Student: The target is a bacterial carboxymuconolactone decarboxylase-like domain-containing protein: MKKYNPRLQAAIFEVVDNQMSAGDPPETKETFERLLGEGFSKEDVKKLIGQAICVEIYCIGKYREEFDRERYIRNLRNLPKEPEE

The starting nanobody, numbered sequentially along its chain, is: QVQLVESGGGLVQAGGSLRLSCAVSGRDSSIYGYGWFRQAPGKEREFVAGILLIENKTYVADSAKGRFTISRDNAKNSVYLQMDSLKPEDTALYYCAAGSSLTPRQLRNVGGYDYWGQGTQVTVSS

Predicted complex (target, then binder):
């Protein structure tokens, strides 16, 4: 997988937006608001949440895993720390 | 290299049910979505149902909502379309597809798919 792809970033931002507007998982909007309060810009917050989504994309593609909601939520709570597999 | 092989099509009376299967062979680490599309003679290929591997969310076209259910068995590397309450308007060649779709918009668009099966015919008689 290429490290950078503008269309991939746009799709990941759409995933973040959809999670927040659906309230599912509720932790996405909670994390967004927390990171804004810590001083990150809106765009940087989406990039940080996008890193947690990228862990799931990587694990699904490389390891043929199912989406792991618990890992995703754990990584969200630990942001801005780099998400872990 | 990925190959998709559909099965389960056939002739059925209106109101009946069919279950389509899509056997997926090979590997591509960039596949994040599967879809079912259909094409009736003289019409464009249209979205029927899809599943995004991100979040395991499923989507069904309005014309099939409440009647069709997409599912996936990761262990068997297979995708299914359960079709209930079939109507003559559902008569079409049904295709399984796989691609790098991450969003519902991409999932509904034929351009979001890199791999396609050859299709299985579903014919619903009145």
């Amino acid at each position: 997988m290429k490290k950078y792809n503008p269309r991939l970033q746009a799709a990941i931002f759409e995933v973040v937006d959809n999670q927040m507007s659906a309230g599912d998982p509720p932790e996405t909007k909670e994390t967004f608001e927390r990171l804004l309060g810590e001083g990150f810009s809106k765009e940087d917050v989406k990039k940080l949440i996008g890193q947690a989504i990228c862990v799931e994309i990587y694990c699904i593609g490389k390891y043929r895993e199912e989406f792991d909601r618990e890992r995703y939520i754990r990584n969200l709570r630990n942001l801005p720390k780099e998400p872990e597999e | 290299q990925v190959q998709l092989v559909e099965s389960g099509g056939g002739l059925v009376q209106a109101g009946g049910s069919l279950r389509l299967s899509c056997a997926v062979s090979g590997r591509d680490s960039s596949i994040y979505g599967y879809g079912w599309f259909r094409q009736a003679p003289g019409k464009e290929r249209e979205f029927v149902a899809g599943i995004l591997l991100i979040e395991n969310k499923t989507y069904v076209a309005d014309s099939a909502k409440g009647r069709f259910t997409i599912s996936r068995d990761n262990a068997k590397n297979s995708v299914y379309l359960q079709m209930d309450s079939l109507k003559p308007e559902d008569t079409a060649l049904y295709y399984c597809a796989a691609g790098s779709s991450l969003t519902p918009r991409q999932l509904r668009n034929v351009g979001g798919y890199d791999y396609w099966g050859q299709g299985t015919q579903v014919t619903v008689s009145s």

All structures and effects on binding here are a prediction model's estimates, not measurements.

What happens with G26Y, Y32D and E55G in the binder?

Tutor: Predicted affinity decreases sharply. At the start, binder Gly26 grazes target Arg64, Tyr32 in CDR1 rests on target Ile57, and Glu55 in CDR2 hydrogen-bonds to target Gln19 and lies against Phe67. The variant has no reliable placement. A charge beside Ile57 and the loss of side chain 55 could both hurt. The starting design remains our template.

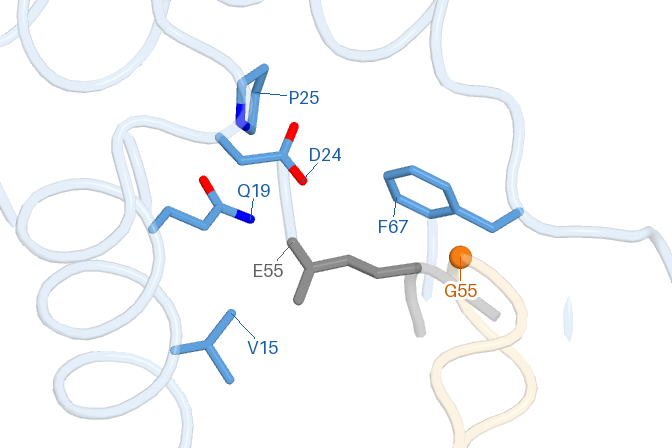
E55G is laid onto the template's pose near target Gln19 and Phe67, with the old side chain gray, the new orange and target residues blue. Only one of the repeated predictions is pictured each time, with dashes for its possible hydrogen bonds; some don't hold up in repeat predictions, and the text doesn't count them.

Student: What about E55M alone?

Tutor: It also brings a large decrease in predicted affinity. Methionine cannot reproduce glutamate's hydrogen bond to target Gln19, which may matter in this background, but its own contacts are too uncertain to describe.

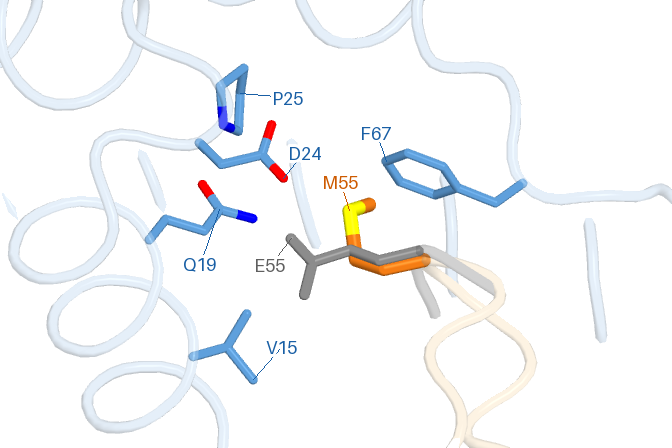
E55M is overlaid on the template's pose near target Gln19, Asp24 and Phe67.

Student: And R27L with R105K?

Tutor: Predicted affinity is about unchanged, so the template stays. Leu27 in CDR1 still touches target Arg64, losing arginine's hydrogen bond to the target Lys62 backbone but also a close pairing of positive charges. Lys105 in CDR3 gives up the salt bridge to target Glu14. These effects may cancel, or each may be small.

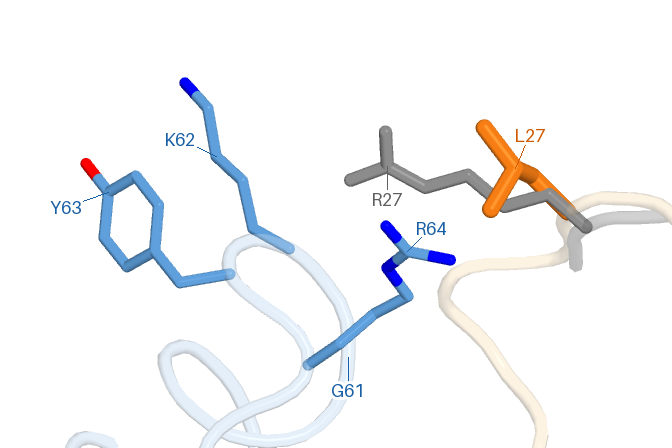
R27L is shown with target Gly61, Lys62 and Arg64.

Student: How do S29L, I31Y and L53V fare?

Tutor: Predicted affinity drops steeply, and no dependable pose emerges. In the template, Ser29 sits against target Gly61 and Leu53 against target Ile60, while Ile31 has no steady partner. Crowding in CDR1 or a shorter reach from CDR2 could be responsible.

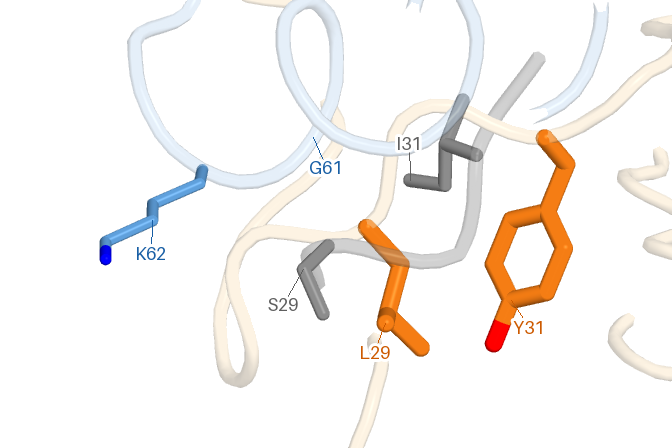
S29L and I31Y appear with target Gly61 and Lys62.

Student: What do K57Y and T103V do?

Tutor: They greatly decrease predicted affinity, leaving the binder's position uncertain. Tyrosine cannot keep the salt bridge from binder Lys57 to target Asp24. Valine removes the hydroxyl of binder Thr103, which lies against target Ala11 and Glu14. Either loss could matter beside these acidic residues.

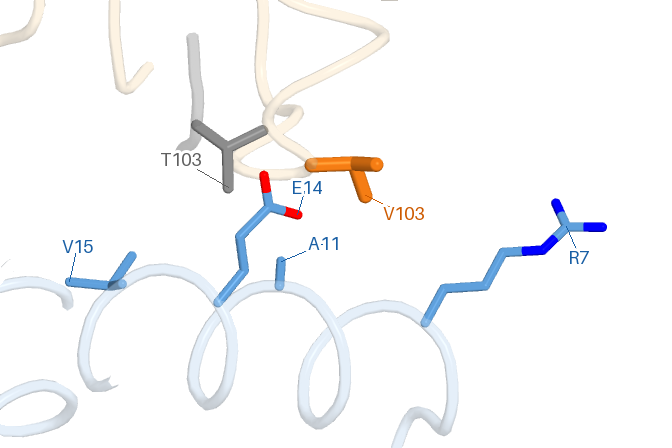
T103V is superimposed on the template's pose beside target Ala11 and Glu14.

Student: What if E55M comes with P104H?

Tutor: Predicted affinity increases, and this variant becomes the template. Met55 trades the hydrogen bond to target Gln19 for packing against target Asp24 and Pro25, keeping Phe67. In CDR3, Pro104 only brushes target Asn18, its replacement has no steady contact, and Thr103 leaves target Ala11. Since E55M alone fares badly, P104H makes the difference here. The contacts don't explain why, though replacing proline may let the loop settle differently.

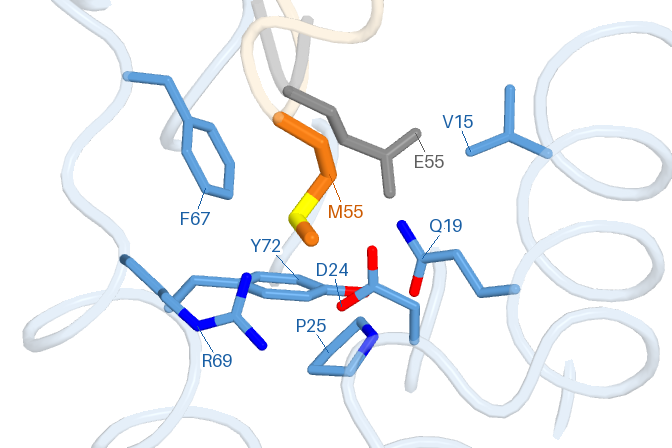
E55M is shown among target Gln19, Asp24, Pro25 and Phe67.

Student: What comes of S30G and S100E?

Tutor: Predicted affinity falls far below the template's, without a trustworthy pose. Neither binder serine steadily touches the target, so lost contacts offer no explanation. Glycine might make CDR1 too flexible.

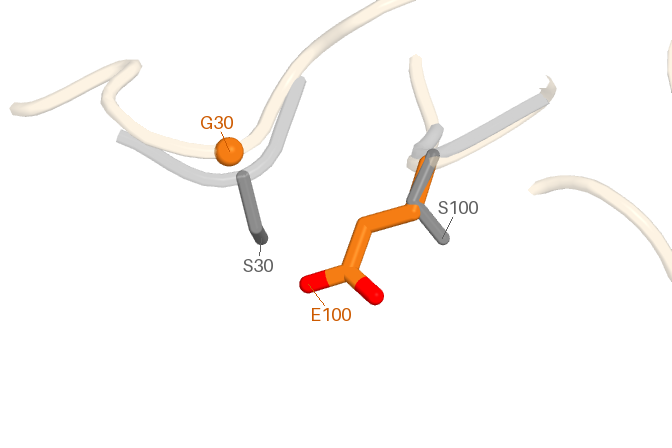
S30G and S100E are laid onto the template's pose, with no target residue near enough to draw.

Student: How about Y32F?

Tutor: Predicted affinity holds roughly level, and the template keeps tyrosine. Phe32 retains the contact with target Ile57 and adds Ile60 and Gly61. The hydroxyl seems dispensable on this mostly nonpolar patch, and extra contacts need not bring a gain.

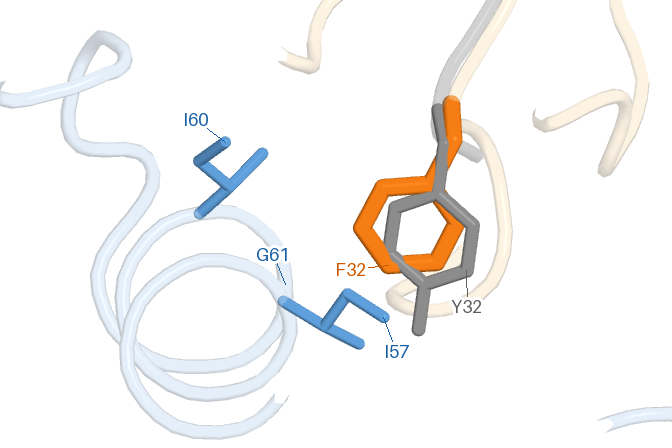
Y32F appears beside target Ile57, Ile60 and Gly61.

Student: And L53Q?

Tutor: There is a large decrease in predicted affinity. Gln53 still lies against target Ile60, as leucine does, but a polar amide is probably a poor partner for that hydrocarbon side chain. A contact can persist while its chemistry worsens.

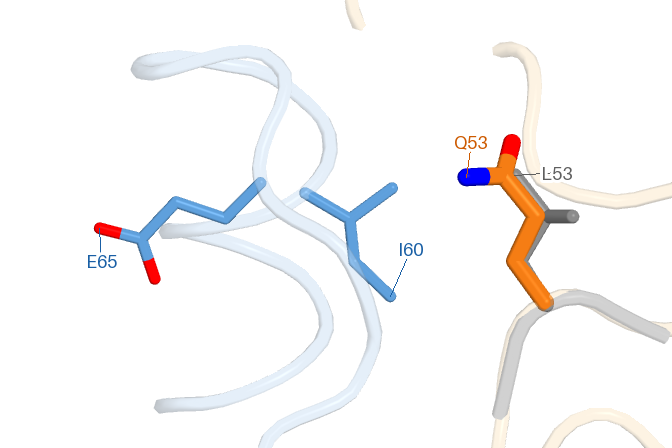
L53Q is shown with target Ile60 and Glu65.

Student: What about N56G, S100E and V110P together?

Tutor: Predicted affinity decreases markedly, and the binder cannot be placed with confidence. Its Asn56 only skims target Phe67, and the other two positions have no steady contact. Glycine and proline could disturb the loop backbones, but that is conjecture.

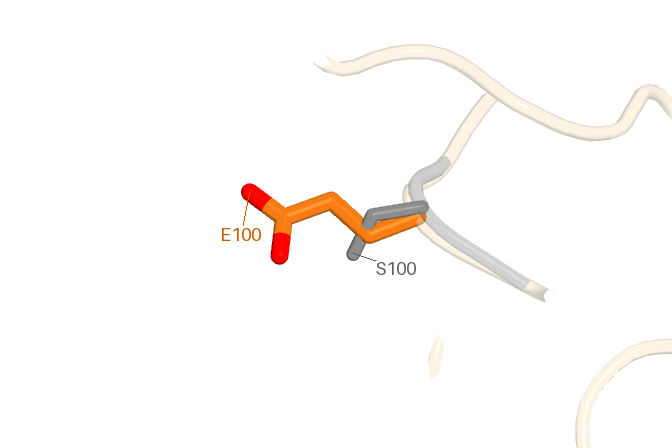
S100E is overlaid on the template's pose, with no target residue within drawing range.

Student: And S100E with I54L and S101I?

Tutor: This combination increases predicted affinity, and all three mutations enter the template. Binder residue 54 shifts from target Glu56 and Ile57 to Val15 and Ile53, retaining Phe67. Leucine's different branching may suit this hydrophobic patch. In CDR3, Glu100 just grazes target Asn5 and Leu8, and Ile101 has no steady partner. No single mutation can be credited.

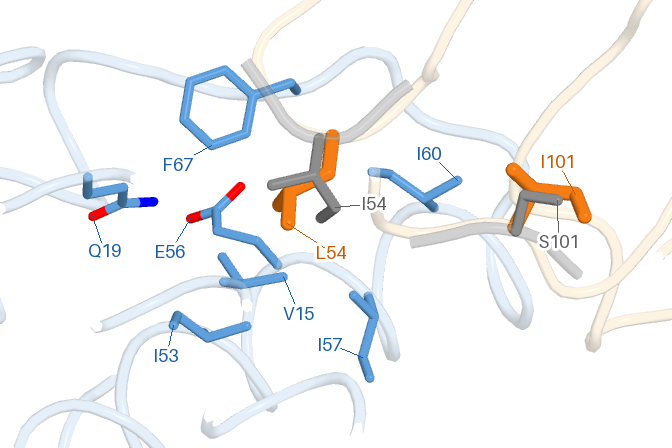
I54L and S101I are shown with target Val15, Ile53, Ile57 and Phe67.

Student: What follows from L102V and T103R?

Tutor: A steep decrease in predicted affinity, with no convincing pose. The template's Leu102 rests on target Ala11 and its Thr103 on target Glu14. Valine may be too short, and arginine too bulky despite a charge that complements Glu14.

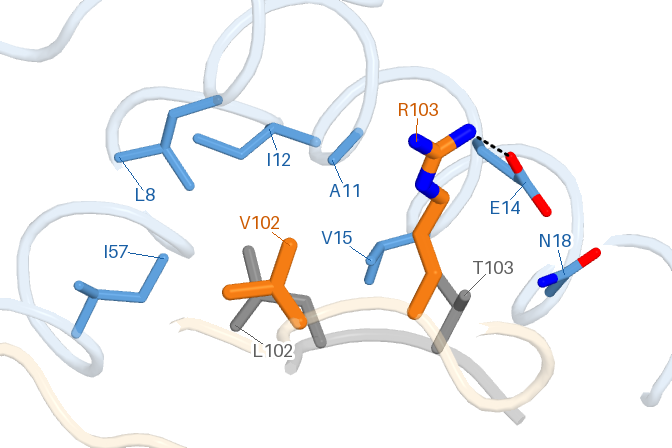
L102V and T103R appear with target Leu8, Ala11 and Glu14.

Student: What does L54M do?

Tutor: Predicted affinity increases, so Met54 is carried forward. It keeps target Ile53 and Phe67, leaves Val15, and reaches Glu56 and Tyr72. Binder Met55 also gains contact with target Gln19. The flexible, unbranched methionine probably fits among these aliphatic and aromatic side chains better than leucine.

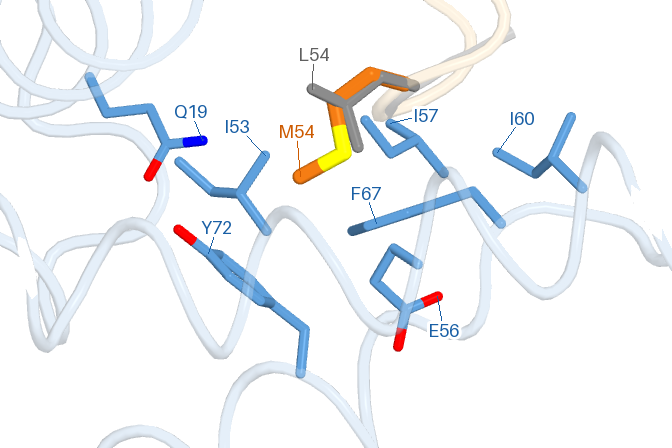
L54M is shown among target Ile53, Glu56, Phe67 and Tyr72.

Student: How does S29R with T103N turn out?

Tutor: Predicted affinity decreases greatly. That is despite new hydrogen bonds from binder Asn103 to target Glu14, which threonine simply rests against, and from binder Arg27 to the target Gly61 backbone. Arg29 keeps serine's contact with Gly61 but presses its positive charge close to target Lys62. Repulsion may outweigh the new bonds, though the mutations aren't separated.

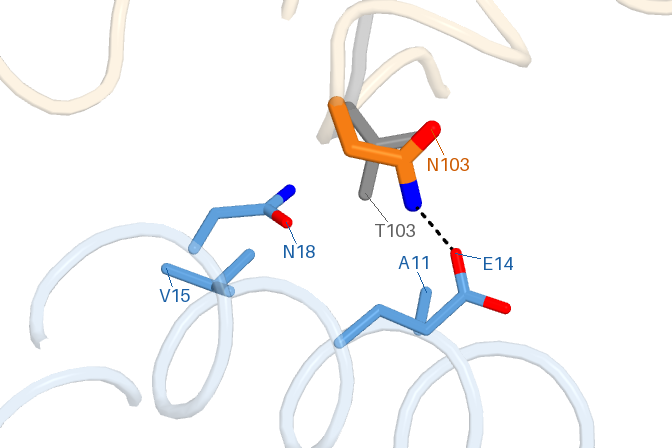
T103N appears beside target Ala11, Glu14 and Asn18.

Student: And T103Y with Q106I?

Tutor: Again predicted affinity falls a long way, and the pose is unresolved. Binder Gln106 only brushes target Ala11, whereas Thr103 lies against target Glu14, where a ring may not fit. Each replacement of Thr103 so far fares badly, though always alongside another mutation.

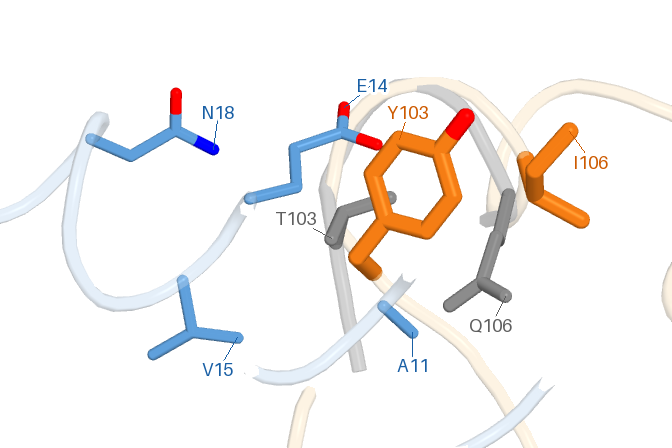
T103Y and Q106I are laid onto the template's pose near target Ala11 and Glu14.

Student: What about R27D, I31L and M55R?

Tutor: They cause a large decrease in predicted affinity, with no reliable placement. Aspartate cannot donate binder Arg27's hydrogen bond to the target Lys62 backbone, although the earlier Leu27 variant manages without it. Binder Ile31 merely grazes target Ile60. Arginine may fit poorly where Met55 nestles against target Gln19, Asp24, Pro25 and Phe67.

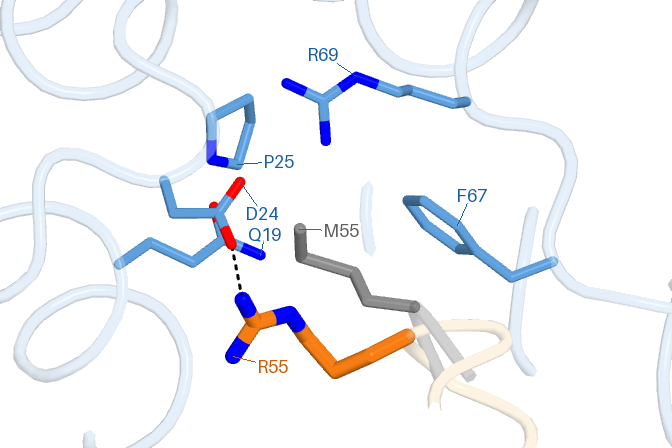
M55R is shown with target Gln19, Asp24, Pro25 and Phe67.

Student: What happens with S29A and R105M?

Tutor: Predicted affinity decreases sharply, and the binder adopts a different pose. Its residue 29 leaves target Gly61 and skims Lys3, while residue 105 loses the salt bridge to target Glu14 and lies against Glu84 and Glu85. The Lys105 variant loses that bridge without an overall cost, so its loss may not be the whole explanation.

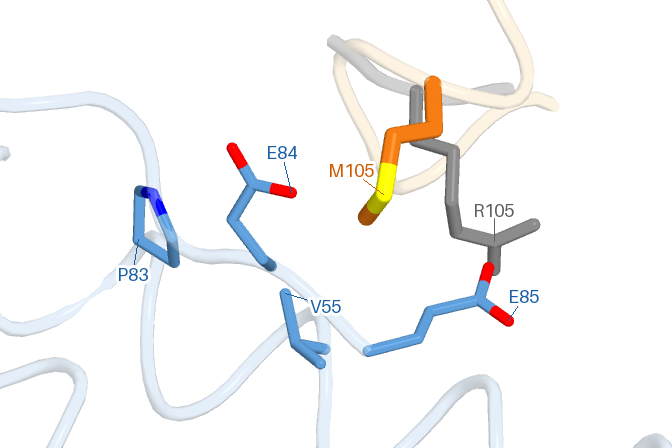
R105M is shown near target Glu84 and Glu85, with the old binder laid onto the new pose.

Student: And Y32W with M55E?

Tutor: Predicted affinity increases, making this the template. Trp32 keeps the packing on target Ile57, reaches target Leu8 and hydrogen-bonds to the Ile57 backbone, as its larger ring and NH group allow. Glu55 gives up target Asp24 and Pro25 but keeps Phe67 and restores the hydrogen bond to Gln19. Binder Met54 also gains target Ile57. Either mutation, or both, could supply the gain.

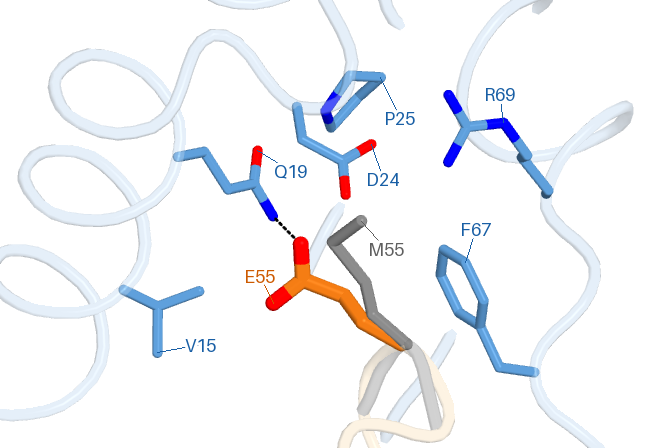
M55E appears among target Gln19, Asp24, Pro25 and Phe67.

Student: Which design is best overall?

Tutor: That last variant, with a confidently modelled interface and far higher predicted affinity than the start. It carries Y32W, I54M, S100E, S101I and P104H: QVQLVESGGGLVQAGGSLRLSCAVSGRDSSIWGYGWFRQAPGKEREFVAGILLMENKTYVADSAKGRFTISRDNAKNSVYLQMDSLKPEDTALYYCAAGEILTHRQLRNVGGYDYWGQGTQVTVSS

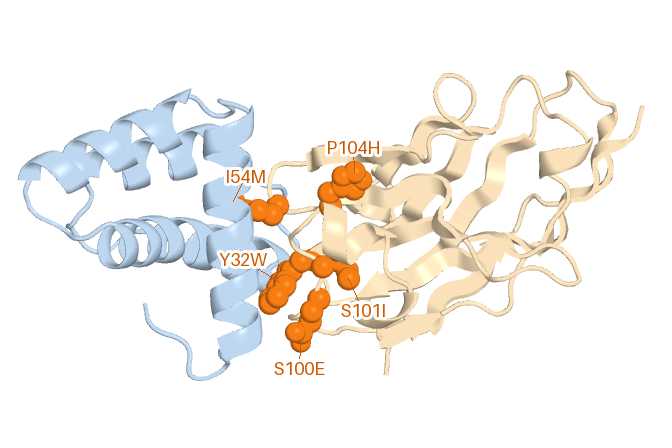
The whole final complex has the target in pale blue, the binder in pale orange and side chains that differ from the start as orange spheres.

Student: So what does this target want from a binder?

Tutor: The predictions favor nonpolar packing around target Ile53, Ile57, Ile60 and Phe67. Single mutations give the clearest support to leucine at binder position 53 and methionine at 54. An aromatic ring suits 32, with tryptophan in the best design. At 55, glutamate offers a hydrogen bond to target Gln19, while methionine does well only in designs carrying His104.

Less directly, they favor keeping the binder's small Ser29 against target Gly61, its Leu102 on target Ala11 and Ile57, and its Thr103 and Arg105 beside target Glu14. They argue against a polar side chain at 53 and, from combined mutations only, against bulk at 29 or 103 and new glycines or prolines in the loops.